The target is a shikimate kinase from Cytophagales, an enzyme that phosphorylates shikimate on the way to aromatic amino acids.

Target sequence: MKIYLIGMPGSGKTTLGREVAAHLAMEFVDLDEKIEAREQKSIPEIFSQHGEPYFRQVESALLHEWAASAKSFVMATGGGAPCFFDGIQAINATGISIFLDESIDELVKRTEKKSGRPLLQTADETELRNRLTTIRQNRLPVYQKASVVLQKADLQAVLKALRM

The site spans several helices and loops. It includes a glycine-rich loop around Pro9 and Gly10, nonpolar residues such as Phe47, Leu128 and Ile135, and charged ones such as Glu52, Arg131 and Arg139. The binder is an 87-residue minibinder with a leading loop and three helices.

Starting binder: MSEYKPYKGFGEHMAASNALLDYFLDRLNEDPDLEAQRIALKALLKIYNKYLKRGELTEEEIKEFKATIKIMKKAIKELEKEEKEEQ

The two are predicted to dock like this:
């Protein structure tokens, strides 16, 4: 069984994915961590040395490799991973995708709360909101292809959806 | 859809910046290691400054890059302060 969490950055994919994996006694996989392990470099180093097109190729290769494997897992994906090289198609062909559909307001709020410090002045918050809004608009047609769409997701909501 | 395609309405530089913003926000929300966060943010800051210096950005892209740089600089400063308070 393969379960993929997709959604915008800050939607809780890694945190919720670990909880689901632990409850189901499944392996938890963070795709970004697998990319860094494969490349023996941090993602910023990959971008600095090779650029985004290369990063997306590595991301896609690893996503497809895990999708084609016989392994069972819960995977947290990067925000863009389903959007490139038919990633959403590989995900839906091999497992169950769960879109963590959080509002822009919630994503910004989590960013500020998580740090425990104000990261943004008011003007910077407006720019962050605008940028996240545009990114979400571009990705939403892909995210909405998920098998399951959840808002304010927690472990129980995921477990309930998986029985269906 | 088997090819790399930048997001609609974005040039190559903005597409790269959006991908790095993905990574930055996920790290900030998911990684408890303050030193790792600071190192990652400093690396991202170098990349953003490199793009800004190339002179290839539109006015809109310059505005977005400068806004992201401000966020990263503030985050680095707060992480450094928190690290000192833990000593």

All structures and binding outcomes here are model predictions, not laboratory measurements. Each mutant is made from, and compared with, the best binder so far, called the working design. Substitutions are always in the binder.

## Mutant 1

Q: What do Phe10→Met, Met14→Ile and Ile71→Tyr do together?

A: The mutant ranks about the same, so the starting binder stays. In helix 3, Tyr71 keeps the target's Leu120 and trades its Asp124 for Leu119 and Leu128. In the loop, Met10 gives up packing on target Thr134, while position 14 only grazes the target either way.

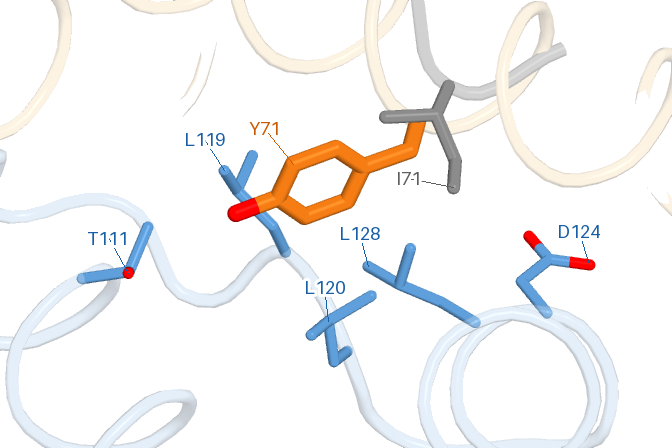
Ile71→Tyr near target Leu119, Leu120 and Leu128, with the old side chain gray, the new one orange and target residues blue. In every panel, a dashed line is a polar contact in that particular model; only those that persist from model to model count as bonds in the text.

## Mutant 2

Q: How does helix 1 take Ala19→Phe, Leu20→Phe and Glu30→Ala?

A: The mutant is predicted to bind worse and is dropped. Ala19 and Leu20 lie against the target's Phe47, and Glu30 hydrogen-bonds to its Thr15. The model cannot place the mutant reliably, so its contacts are unknown. Two added rings may crowd Phe47, but the substitutions cannot be judged separately.

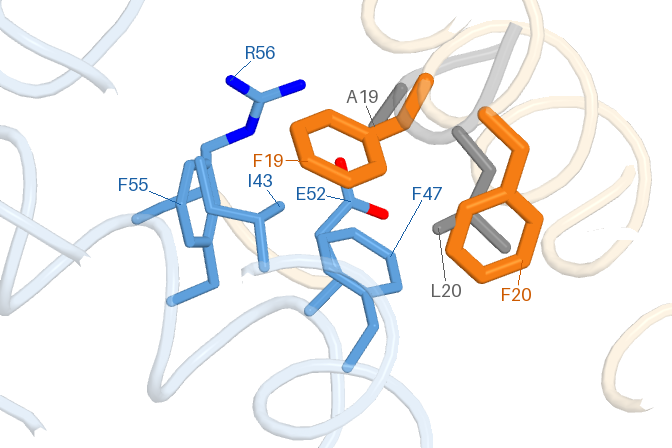
Ala19→Phe and Leu20→Phe near target Ile43, Phe47 and Phe55.

## Mutant 3

Q: What follows from Leu21→Phe and Asn29→Val in helix 1?

A: The pair is predicted to improve binding and is carried forward. Leu21 rests only on target Arg131, whereas Phe21 also reaches Leu128, Leu132 and Ile135. Val29 leaves target Lys114 for Gly10, Arg110 and Thr111. Both plausibly bury more nonpolar surface, though neither is tested alone.

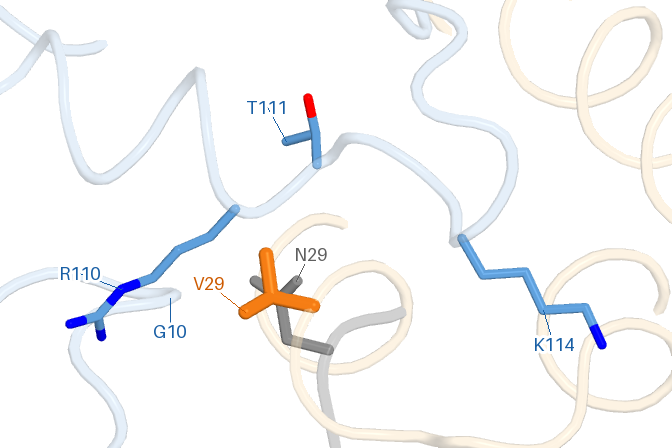
Asn29→Val among target Gly10, Arg110, Thr111 and Lys114.

## Mutant 4

Q: What about Phe10→Tyr, Asp26→Lys and Glu82→Gln?

A: Predicted binding is little changed, and none is kept. In helix 1, Lys26 turns a close approach of like charges into salt bridges with target Asp30 and Asp32, but loses Asp26's hydrogen bond to the Gly10 backbone. Gln82 forfeits a salt bridge to target Arg117, and Tyr10 finds no lasting contact. Gains and losses may cancel.

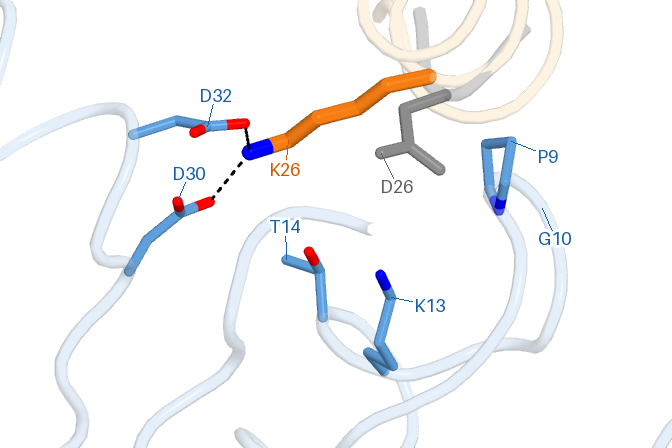
Asp26→Lys near target Gly10, Lys13, Asp30 and Asp32.

## Mutant 5

Q: How do Glu30→Tyr and Lys74→Leu fare?

A: They rank level with the working design, which stays. Glu30 hydrogen-bonds to the target's Thr14 and Thr15; Tyr30 bonds instead to Arg110 and the backbone of Gly10 and Gly12. One polar network seems to replace another. Leu74 still touches target Asp124 but cannot form the lysine's salt bridge.

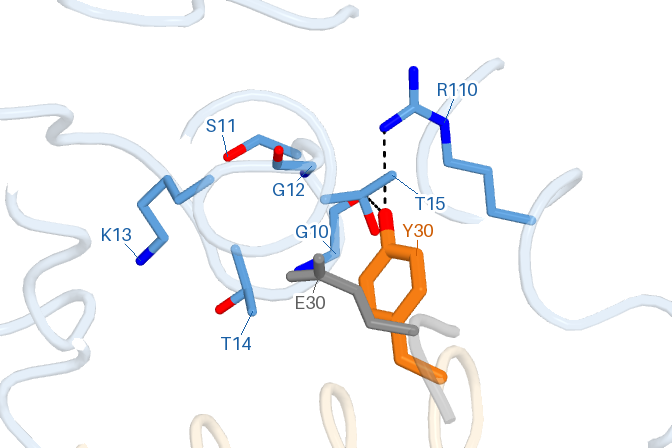
Glu30→Tyr beside target Gly10, Gly12, Thr15 and Arg110.

## Mutant 6

Q: And if Glu30→Tyr comes with Ala16→Tyr?

A: This mutant ranks lower and is set aside. Tyr30 again bonds to the target's glycine-rich loop, though not to Arg110. In helix 1, Tyr16 keeps alanine's contact with target Phe47 and adds hydrogen bonds there and at Glu52, while several contacts elsewhere disappear. Since Tyr30 is tolerated in mutant 5, the bulk of Tyr16 is the likelier cause.

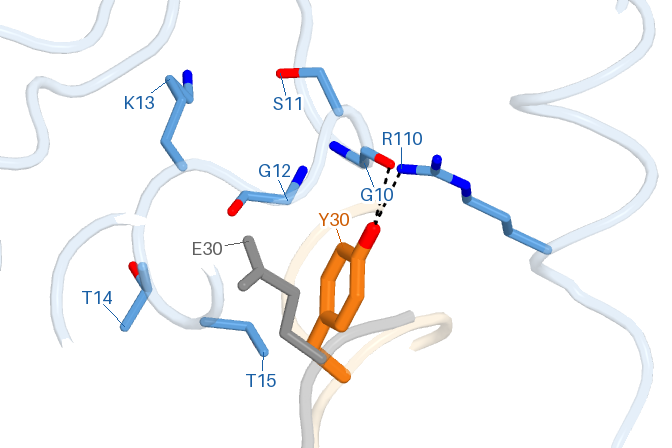
Glu30→Tyr with target Gly10, Gly12, Thr14 and Thr15.

## Mutant 7

Q: What does Leu34→Glu do in helix 2?

A: It makes no clear difference to predicted binding and is not adopted. Leu34 only brushes target Lys113, while Glu34 forms a salt bridge with Lys114. The binder's Gln37 and Glu82 lose polar contacts, however, and a bridge to a flexible lysine may be worth little.

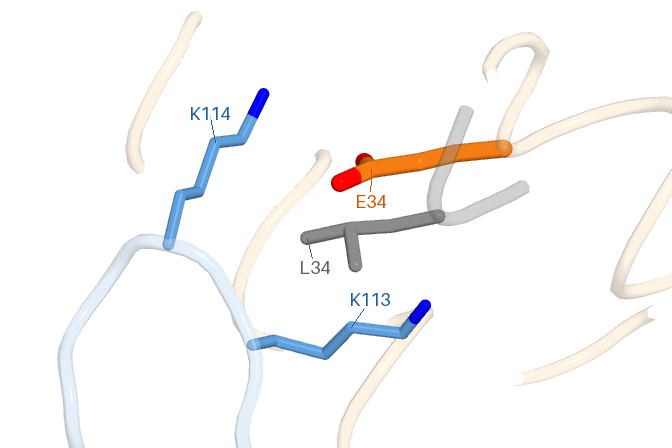
Leu34→Glu beside target Lys113 and Lys114.

## Mutant 8

Q: What is the effect of Asn18→Phe in helix 1?

A: The mutant is predicted to bind better and becomes the working design. Asn18 hydrogen-bonds to target Arg131 and touches Ile135. The ring gives up that bond but spreads over Thr134, Ile135 and Asn138, and the binder's Phe10 now packs against Asn138 too. Broader packing probably outweighs the lost bond here.

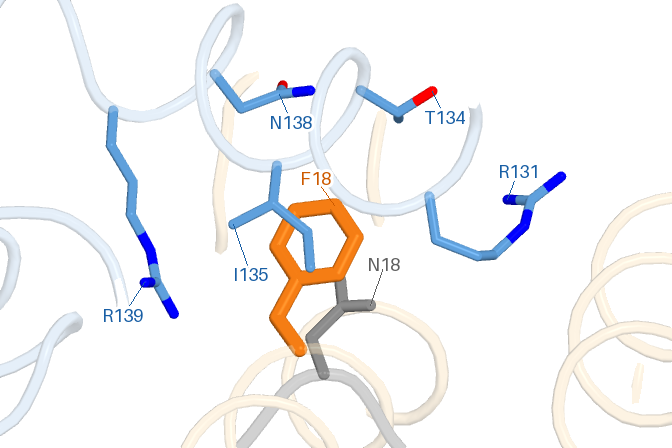
Asn18→Phe against target Arg131, Thr134, Ile135 and Asn138.

## Mutant 9

Q: What happens with Ala16→Val and Val29→Phe?

A: The pair is predicted to impair binding, so neither stays. Val16 loses alanine's contact with target Phe47, and Phe29 loses valine's with Arg110. Both are larger yet touch fewer residues, suggesting limited room. This agrees with the result for Tyr16, though either substitution could be responsible.

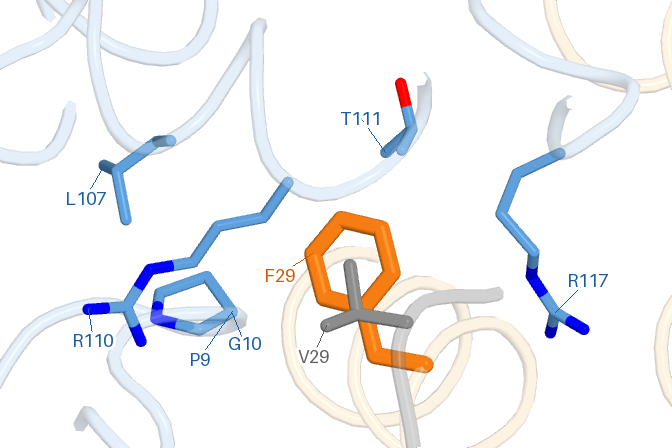
Val29→Phe near target Gly10, Arg110 and Thr111.

## Mutant 10

Q: How do Tyr7→Glu, Ala15→Ser and Thr68→Asp compare with the working design?

A: The mutant ranks higher, and all three are kept. In the loop, Glu7 turns tyrosine's hydrogen bond to target Arg139 into a salt bridge. Ala15 and Thr68 hardly reach the target, whereas Ser15 hydrogen-bonds to its Glu52 and Asp68 pairs with its Arg131. Matching these charged residues probably helps, but the credit cannot be divided.

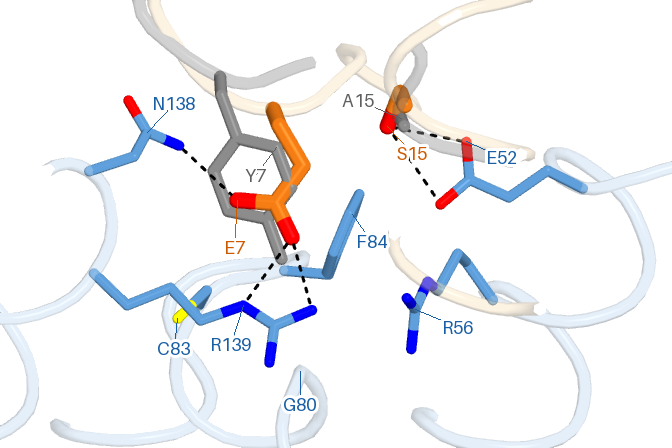
Tyr7→Glu and Ala15→Ser near target Glu52, Phe84 and Arg139.

## Mutant 11

Q: What comes of Phe18→Asn, Leu20→Met and Glu64→Leu?

A: By the model, this mutant is more likely to bind, and it takes over as the working design. Asn18 restores its hydrogen bond to target Arg131, and Met20 packs on Phe47 as leucine does. Leu64 makes no stable contact but removes a negative charge near target Glu127, which may ease repulsion. The binder's Asp22 also gains a bond to the target's Gly80 backbone. Since Phe18 ranks above Asn18 in mutant 8, the reversal need not be what helps.

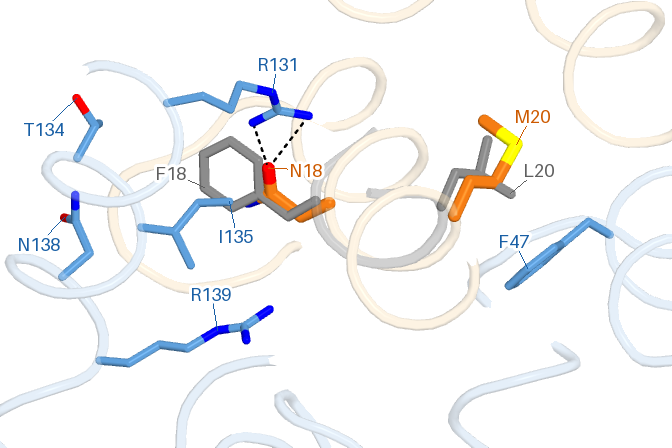
Phe18→Asn and Leu20→Met near target Phe47, Arg131 and Ile135.

## Mutant 12

Q: What does Ile47→Val change in helix 2?

A: The ranking holds about steady, and Ile47 stays. Both side chains lie against target Pro44, Phe47 and Ser48, so the extra carbon appears to matter little.

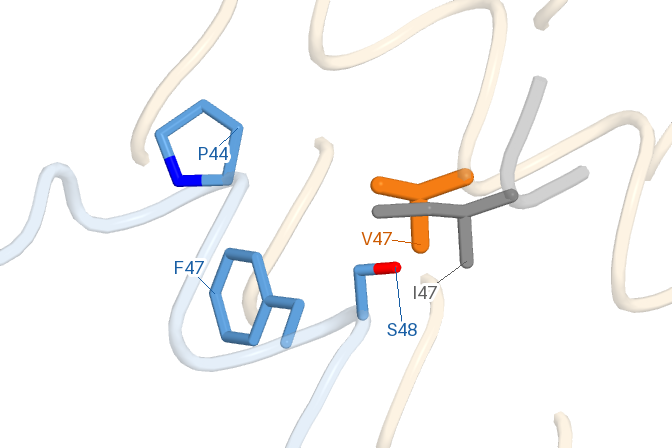
Ile47→Val against target Pro44, Phe47 and Ser48.

## Mutant 13

Q: How does helix 3 respond to Lys70→Arg and Lys74→Arg?

A: Predicted binding is much the same, and the lysines remain. Arg70 preserves the salt bridge to target Asp124. Arg74 keeps its contact with Leu120, reaches Gln121 and also bridges to Asp124. A second partner for one aspartate may add little.

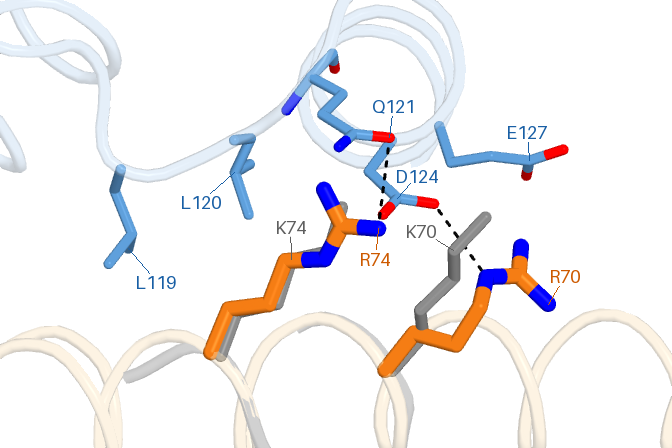
Lys70→Arg and Lys74→Arg near target Leu120, Gln121 and Asp124.

## Mutant 14

Q: What is the effect of Asp22→Leu in helix 1?

A: The mutant is predicted to bind far worse and is discarded. Asp22 forms a salt bridge with target Arg139 and a hydrogen bond to the Gly80 backbone. Leucine is similar in shape and packs on Pro9 and Ile135, but can make neither bond. It probably leaves those polar groups covered and without a partner.

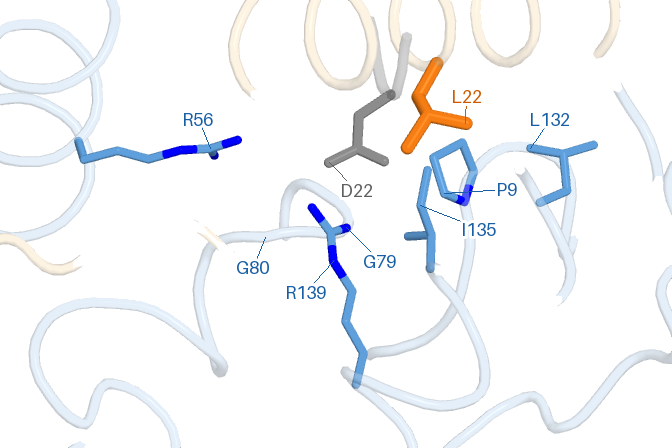
Asp22→Leu among target Pro9, Gly80, Ile135 and Arg139.

## Mutant 15

Q: What does Ser17→Ala do in helix 1?

A: The mutant ranks about equally, so Ser17 stays. Alanine loses the hydrogen bond to target Arg131. That bond seems dispensable, perhaps because the binder's Asn18 and Asp68 also engage this arginine.

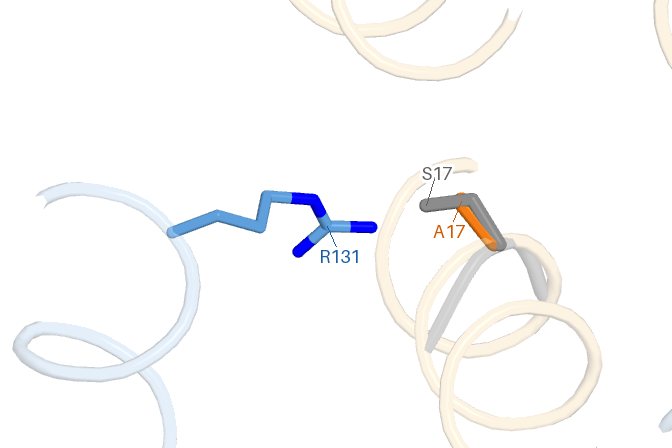
Ser17→Ala beside target Arg131.

## The resulting design

Mutant 11 is the best overall. It ranks far above the start, and the model is confident of its interface. It carries Tyr7→Glu, Ala15→Ser, Leu20→Met, Leu21→Phe, Asn29→Val, Glu64→Leu and Thr68→Asp, with position 18 back to asparagine.

Final binder: MSEYKPEKGFGEHMSASNAMFDYFLDRLVEDPDLEAQRIALKALLKIYNKYLKRGELTEEEIKLFKADIKIMKKAIKELEKEEKEEQ

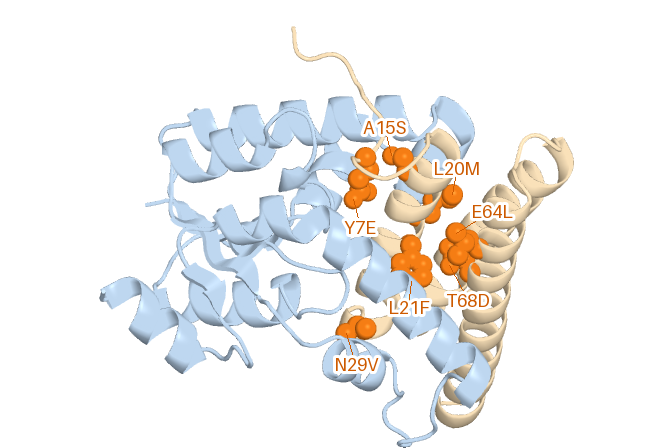
The whole final complex, with the target pale blue, the binder pale orange and side chains that differ from the start as orange spheres.

## What this target wants

The predictions favor an interface carried by helix 1, mixing well-placed charges with fitted nonpolar side chains. The clearest requirement is Asp22, paired with target Arg139 and Gly80. Substitutions made in groups also support an aromatic ring at 21 against the target's Leu128, Leu132 and Ile135, a compact valine at 29, acids at 7 and 68 facing its arginines, and serine at 15 facing its Glu52.

Position 18 can work through either packing or hydrogen bonding. Ala19, Met20 and Ile47 cover the target's Phe47 with modest nonpolar side chains. The binder's Tyr4 and Tyr23 also make broad contacts but are untested.

The predictions argue most strongly against swapping Asp22 for a nonpolar residue. More tentatively, they disfavor enlarging positions 16 and 29, adding rings at both 19 and 20, and leaving an acid at 64 near target Glu127. Extra salt bridges from positions 34 and 74 bring no predicted gain, so a new contact alone is no guarantee of a better design.